# A nanobody at the surface of FlgF

The starting design is a 124-residue nanobody that rests mainly through its CDR2 and CDR3 loops on FlgF, a bacterial flagellar basal-body rod protein. Every structure and outcome here is computed, and none has been measured.

Target sequence: MDSIYSLMSALKGQQRQMDAVANNLANTETPGYKKDSVLFREMFSEYAEQDRESDQESFAHEEFMSPLGRGHTSYVMPDHVSPRMTTGRITPTNSPFDLALQTDGFFTVESDRGLAYSRNGRFLRDAAGYLVTGNGERVMGYNGPIQAKGKHFSVGTDGTVLVDNQKVDVLKIVRFEQPDRLTKMGNNLFVPSSDAQAPILQKEPLIQQGVFEGSNVDPVQELTEMINLNRHYDAAQRALRGNDELTEQAITIARI

Starting design: QVQLQESGGGLVQAGGSLRLSCTTSGFTDSNFAMSWFRQAPGEEREFVGEIFRNRDITRYADSVKGRFTISRDNAKNTFYLQMNSLKTEDTAVYYCARDDDFTDSTAARNYDPWGQGTQVTVSS

Computed backbone of the complex, before any changes:
Amino acid sequence: MDSIYSLMSALKGQQRQMDAVANNLANTETPGYKKDSVLFREMFSEYAEQDRESDQESFAHEEFMSPLGRGHTSYVMPDHVSPRMTTGRITPTNSPFDLALQTDGFFTVESDRGLAYSRNGRFLRDAAGYLVTGNGERVMGYNGPIQAKGKHFSVGTDGTVLVDNQKVDVLKIVRFEQPDRLTKMGNNLFVPSSDAQAPILQKEPLIQQGVFEGSNVDPVQELTEMINLNRHYDAAQRALRGNDELTEQAITIARI
Amino acid sequence: QVQLQESGGGLVQAGGSLRLSCTTSGFTDSNFAMSWFRQAPGEEREFVGEIFRNRDITRYADSVKGRFTISRDNAKNTFYLQMNSLKTEDTAVYYCARDDDFTDSTAARNYDPWGQGTQVTVSS
Repeated sequence: MDSIYSLMSALKGQQRQMDAVANNLANTETPGYKKDSVLFREMFSEYAEQDRESDQESFAHEEFMSPLGRGHTSYVMPDHVSPRMTTGRITPTNSPFDLALQTDGFFTVESDRGLAYSRNGRFLRDAAGYLVTGNGERVMGYNGPIQAKGKHFSVGTDGTVLVDNQKVDVLKIVRFEQPDRLTKMGNNLFVPSSDAQAPILQKEPLIQQGVFEGSNVDPVQELTEMINLNRHYDAAQRALRGNDELTEQAITIARI
Repeated sequence: QVQLQESGGGLVQAGGSLRLSCTTSGFTDSNFAMSWFRQAPGEEREFVGEIFRNRDITRYADSVKGRFTISRDNAKNTFYLQMNSLKTEDTAVYYCARDDDFTDSTAARNYDPWGQGTQVTVSS
């Protein structure tokens, strides 16, 4: 009974890791993409309180060593997916609407659900003349959406926006105390969590025009991880099928 | 000790103009933003606009965009609020306040210290 629960826990953890690696591989060419990592948290078994110990924690504990050490009876369970905020590769283009941040921080954009944040600096100009993301979210300055209607669009290294040599606004770049706690909201956008850190204005951004930040995914490393995860998943699944064939009683009891 | 002193308030007719000043002293760090707030009787303090001391960045509340202009004179340690096309709803006590934490929030609790305020009254 306990070995079946430990095996099912491992399969669930491996499935979430495989999903994260698959999403990362799908986004190796996505500008500003930050790869996902599965964070695991240590869980105590129900009898590992004051007077329970179990041998079930050994395989999960051995595979995913925690700072709590071996003194506690515990399981390692997937907790949540967290973005890794390492900087992607800078790729030159010749588009004046392609920007990259050389410092930490995020562009501020306006989504249907309020303000959101992105490292993807591949912008467009919409029909009304606003600077927008590829999905139409308006890029924000200190005084609202950036109006880029004009013949010459330039952005200074400090984020100052000029249209036809006239200052129109400054790009609102923000940072977060714990950027790995940001939640992905889709469309390559981040939002703070419900207990969230307030965005802090980046007073000294360093912005480069005519380039964009690529994905921080290393496809060779991710592919290698996918291969390893597939091997572990297949081994666990074969072990589960072996138990299933041994007893009709296990099927009746489990009712999984 | 950081000190802020507002001046330039008074009575003006609607459609008129007025310039407020905020003189600062005792600052040990020159990297801050200065904000103008206003408080009408019975209301909470409302953000009006702000300017960074060391960067050419200004922002304004929607209610005053295009009518009010914030500027600075760093040599005199003085910040200005130029109010044009005044309306009766602009009647309030105007305060200057410092923000050196740079939280992207205009809530009054994020600002310290504050000046004593200067009354602006706009008659119809």

Numbering runs sequentially along each chain, without an antibody scheme. In CDR2, Phe52 and Ile57 lie against target Tyr142, while Arg55 pairs with target Asp158. In CDR3, Phe102 and Asp104 form backbone hydrogen bonds with target Leu201 and Pro199. Each candidate is compared with the parent sequence, the best design so far.

## The binding loops and their edges

What follows from D101M with D104S? In CDR3, Asp101 grazes target Ile200, while Asp104 forms a salt bridge with target Lys172 and rests against Pro199 and Leu201.

Result: The candidate ranks far worse and cannot be placed reliably on the target. Losing the charge pair is a plausible cause, though the substitutions are not tested separately.

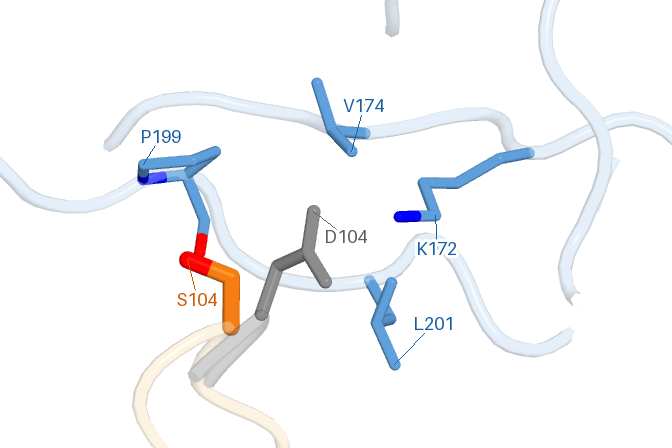
D104S overlaid on the parent pose, with the old side chain gray, the new one orange, and target Lys172, Val174, Pro199 and Leu201 blue. Throughout, dashed lines are the polar contacts of just the one model drawn; the text goes by what most predictions agree on, which may be fewer bonds.

How do R55S and D56P fare? These CDR2 residues form salt bridges with target Asp158 and Lys167, respectively.

Result: Computed binding goes down sharply, and no dependable pose emerges. Both charges disappear, and proline may also distort the loop.

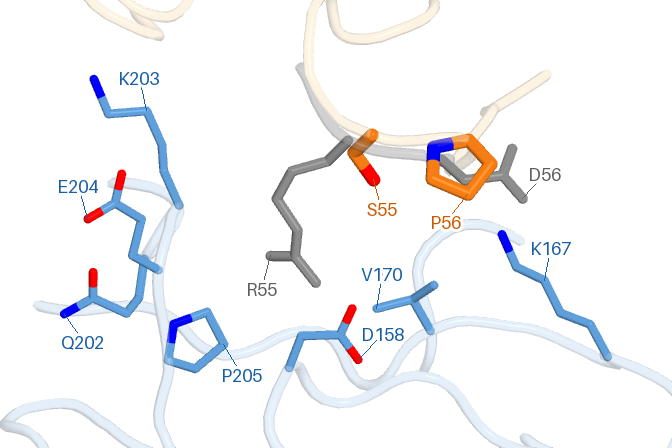
R55S and D56P overlaid on the parent pose, near target Asp158, Lys167 and Lys203.

What about N31L with R53W? Binder Asn31 lightly brushes target Lys203 and Glu204, and binder Arg53 has no consistent partner.

Result: The pair is predicted to diminish binding greatly, leaving the placement uncertain. The sparse original contacts do not explain so large a drop.

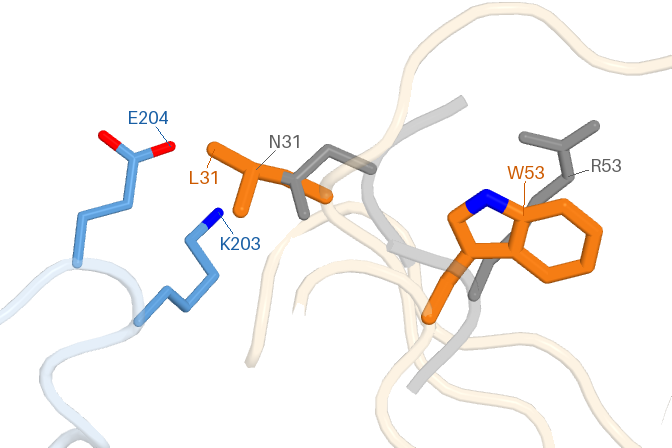
N31L and R53W overlaid on the parent pose, with target Lys203 and Glu204.

What if N31E accompanies I57Q? Binder Asn31 sits at the fringe by target Lys203, while binder Ile57 nestles against target Tyr142 and Val170.

Result: This candidate ranks far worse, with no trustworthy pose. Polar glutamine probably suits that hydrophobic patch poorly, although the glutamate may contribute.

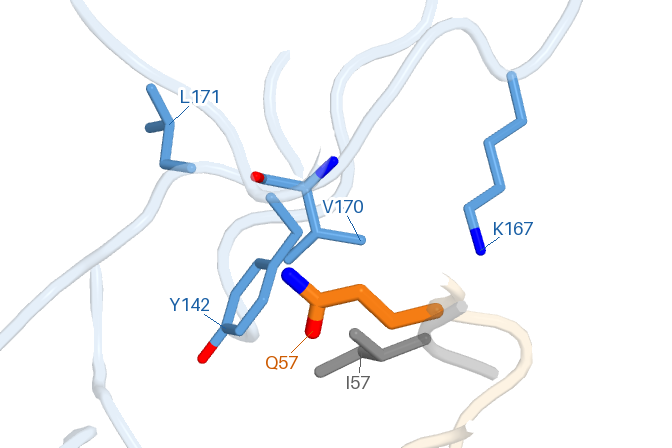
I57Q overlaid on the parent pose, beside target Tyr142, Lys167 and Val170.

What do A33I and T58F do? Binder Ala33 makes no lasting contact, and binder Thr58 hydrogen-bonds through its backbone to target Asn143.

Result: The candidate ranks better and becomes the parent sequence. Phe58 keeps the backbone bond, Ile33 just reaches target Leu201, and binder Phe52 now leans on that leucine too. Binder Asp56 loses its salt bridge to target Lys167, and binder Lys65 its bond to target Asn143. Added hydrophobic packing may outweigh these losses, but neither substitution can be credited alone.

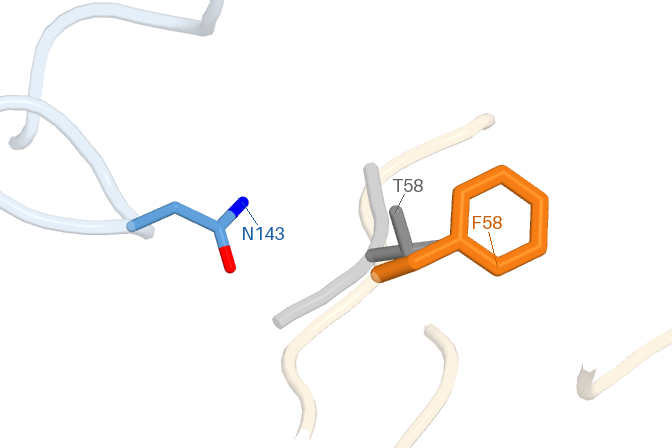
T58F beside target Asn143.

## CDR3 and the target loop around Ala198

How does the design respond to T103R and N110Y? Binder Thr103 skims target Ala198 and Pro199, while binder Asn110 has no regular target contact.

Result: Computed binding goes up, and both substitutions are carried forward. Arg103 forms a salt bridge with target Glu177, hydrogen-bonds to Gln197 and the Ala198 backbone, and lies along Gln197, Ala198 and Ile200. Tyr110 also rests on target Ala198 and bonds to its backbone, while binder Phe52 loses contact with target Leu201. The longer side chains appear to reach surface that the shorter ones leave unused.

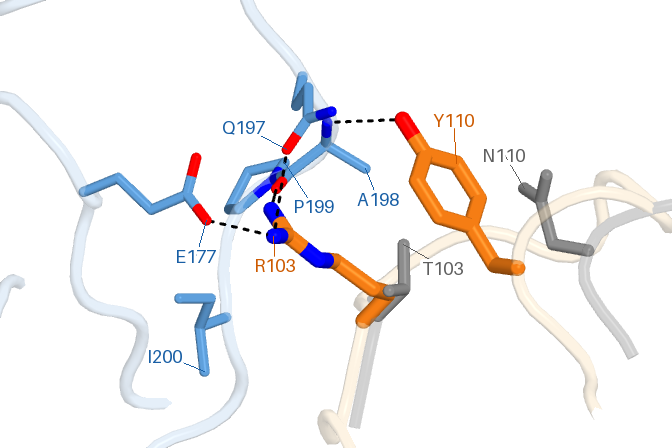
T103R and N110Y with target Glu177, Gln197, Ala198 and Ile200.

What happens with F58Y and Y110I? In this parent, Phe58 only brushes target Asn143, and Tyr110 sits against target Ala198, bonded to its backbone.

Result: The candidate ranks far worse, without a reliable pose. Isoleucine cannot supply tyrosine's side-chain hydrogen bond, which may matter, though the added hydroxyl at binder position 58 could too.

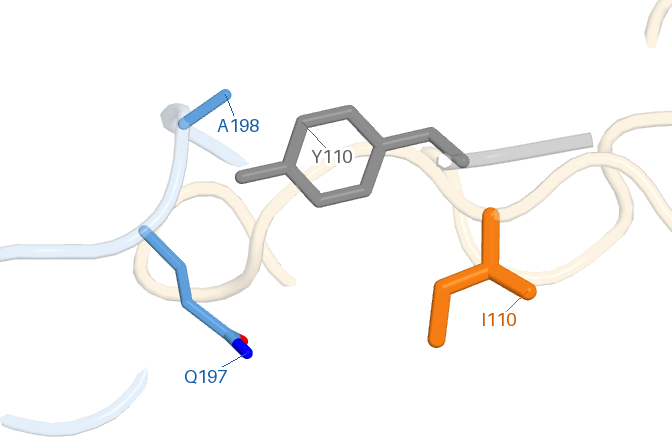
Y110I overlaid on the parent pose, near target Gln197 and Ala198.

## Charged positions across the interface

What comes of N31D with R59T? Binder Asn31 grazes target Lys203, and binder Arg59 holds its positive charge near target Lys172.

Result: The pair is predicted to boost binding and joins the parent sequence. Asp31 forms a salt bridge with target Lys203, Thr59 settles against target Tyr142, and binder Arg55 gains a bond to the Lys203 backbone. A better charge match with the target's lysines is the likely reason, as an attraction is added and a repulsion removed.

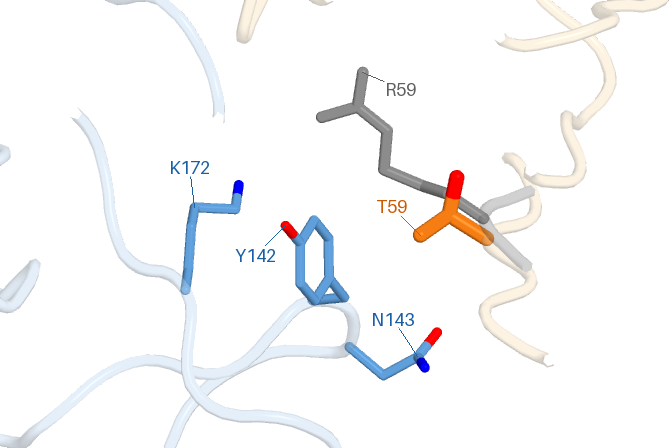
R59T with target Tyr142, Asn143 and Lys172.

How do R55Y and S105M compare with the parent? Binder Arg55 pairs with target Asp158 and bonds to the backbones of Asp158 and Lys203, while binder Ser105 skims target Ala198.

Result: Computed binding falls steeply, and the pose is unresolved. Tyrosine lacks arginine's charge and its fan of hydrogen-bond donors, which probably accounts for some of the loss.

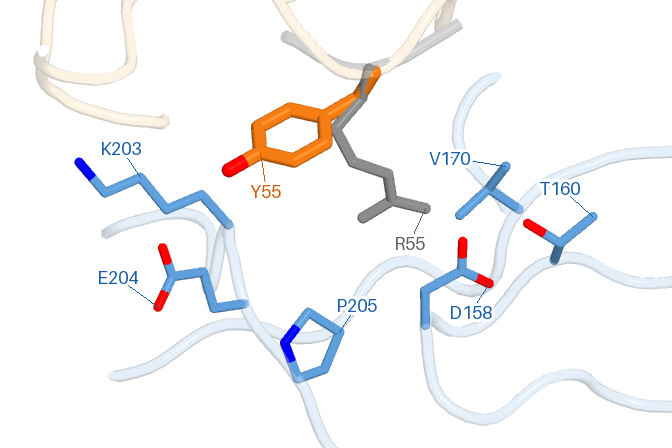
R55Y overlaid on the parent pose, near target Asp158, Thr160 and Lys203.

What is the effect of D101W and R103M? Binder Asp101 lightly meets target Ile200, while binder Arg103 engages target Glu177, Gln197, Ala198 and Ile200.

Result: The candidate ranks far worse and has no dependable placement. Methionine keeps much of arginine's length but cannot replace its polar bonds, and the bulky tryptophan may add strain.

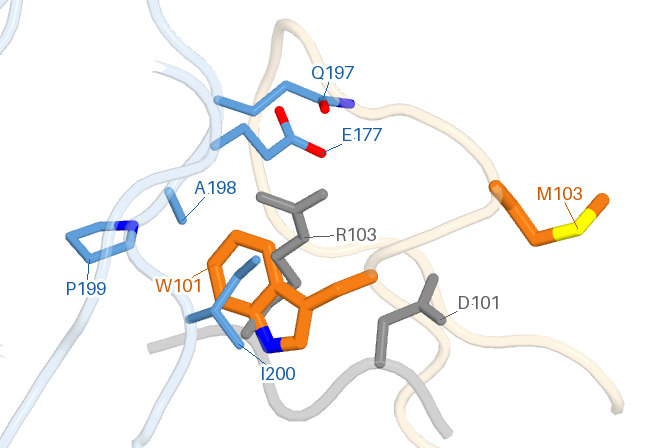
R103M and D101W overlaid on the parent pose, with target Glu177, Gln197 and Ile200.

What if R55Q is combined with Y110W? Binder Arg55 forms its salt bridge with target Asp158, and binder Tyr110 bonds to the backbone of target Ala198.

Result: Predicted binding is greatly diminished, with no settled pose. Both replacements can donate hydrogen bonds, but glutamine is neutral and tryptophan positions its donor differently, so either could be responsible.

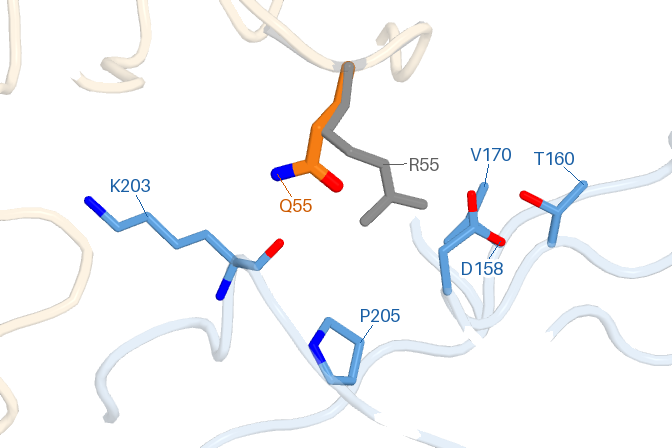
R55Q overlaid on the parent pose, beside target Asp158, Val170 and Lys203.

## The surfaces around target Tyr142 and Leu201

Where do F102P and Y110F lead? Binder Phe102 lies against target Lys203 and shares a backbone hydrogen bond with Leu201, while binder Tyr110 bonds to target Ala198.

Result: The candidate ranks far worse, and its position on the target is uncertain. Proline has no backbone NH and phenylalanine no hydroxyl, so hydrogen bonding may suffer at both sites.

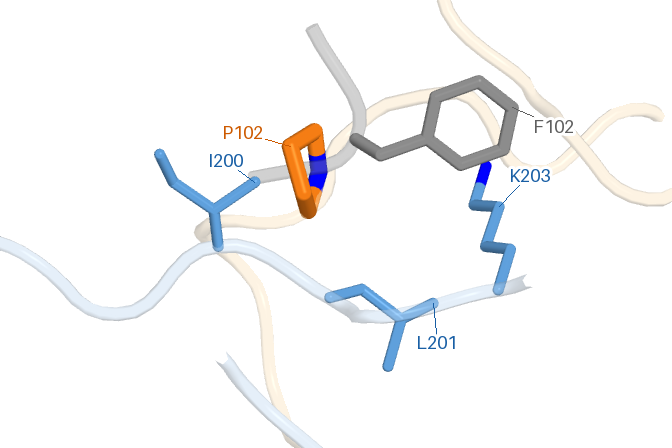
F102P with target Ile200, Leu201 and Lys203.

What do F52W and Y110W bring? Binder Phe52 rests on target Tyr142, and binder Tyr110 on target Ala198.

Result: Computed binding goes down. Trp52 spans target Tyr142, Leu201 and Lys203, but Trp110 has no stable contact, and binder Asp31 and Arg55 lose their bonds to Lys203. The broader packing apparently fails to repay the lost polar interactions.

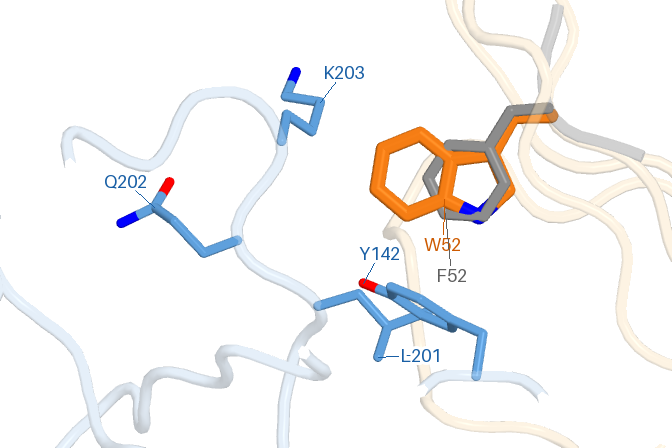
F52W among target Tyr142, Leu201, Gln202 and Lys203.

How does T59R with R103S turn out? Binder Thr59 touches target Tyr142, and binder Arg103 reaches across the target's Ala198 loop to Glu177.

Result: This candidate ranks worse. Arg59 again sits near target Lys172, and Ser103 only grazes target Pro199 and Leu201, although binder Phe52 gains contact with Leu201. Renewed repulsion and the missing salt bridge are both plausible causes.

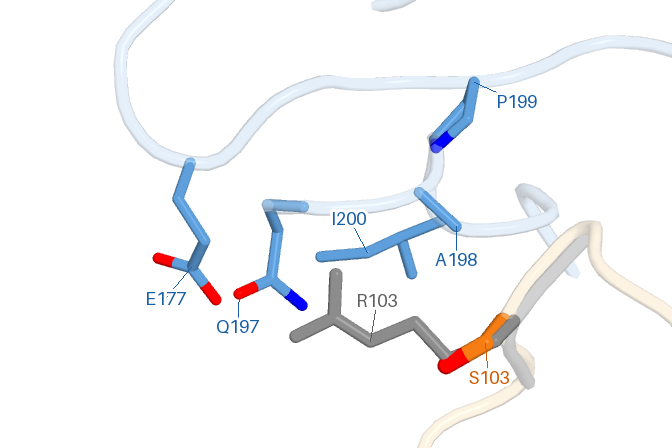
R103S with target Glu177, Gln197, Ala198 and Pro199.

What about I57W with F102M? Binder Ile57 fits against target Tyr142 and Val170, and binder Phe102 against target Lys203.

Result: The pair is predicted to diminish binding greatly. Trp57 keeps the old contacts and adds target Asn143, Lys167 and Asp169, while binder Phe52 gains target Leu201. Met102 retains the backbone bond but no longer lies against target Lys203. Binder Asp31 loses its salt bridge, and binder Arg55 loses its packing and backbone bond with target Asp158. The larger ring may displace its neighbours, though the methionine could share the blame.

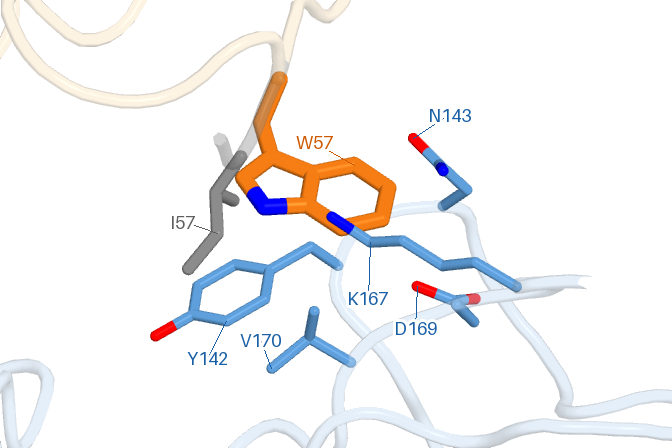
I57W among target Tyr142, Asn143, Lys167, Asp169 and Val170.

## The whole interface

The best design carries N31D, A33I, T58F, R59T, T103R and N110Y. It ranks far better than the start, and its interface is predicted with confidence.

Final sequence: QVQLQESGGGLVQAGGSLRLSCTTSGFTDSDFIMSWFRQAPGEEREFVGEIFRNRDIFTYADSVKGRFTISRDNAKNTFYLQMNSLKTEDTAVYYCARDDDFRDSTAARYYDPWGQGTQVTVSS

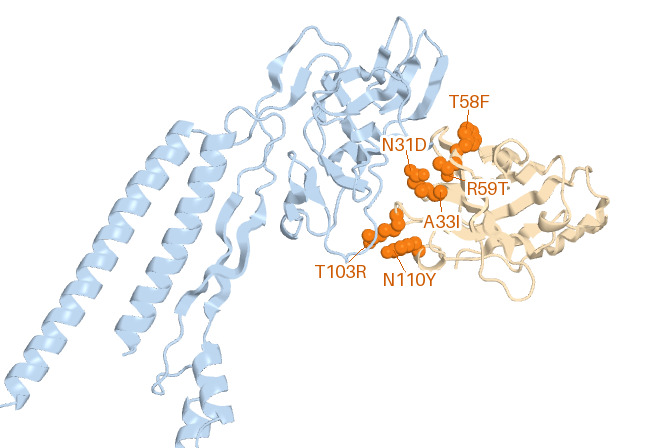
The final complex, with FlgF pale blue, the nanobody pale orange, and side chains that differ from the start as orange spheres.

Because substitutions come in pairs, preferences at single positions remain inferences. The predictions favor complementary charges: arginines at binder positions 55 and 103 for target Asp158 and Glu177, and aspartates at 31 and 104 for target Lys203 and Lys172.

Around target Tyr142, they favor the moderate bulk of binder Phe52, Ile57 and neutral Thr59, with hydrophobic Ile33 and Phe58 accepted together. Along the target loop from Ala198 to Lys203, they favor the ring and backbone bond of binder Phe102 and a hydrogen-bonding tyrosine at 110.

The predictions argue against a positive charge beside target Lys172, proline where the binder's backbone makes hydrogen bonds, and tryptophans that widen contact while nearby polar bonds are lost.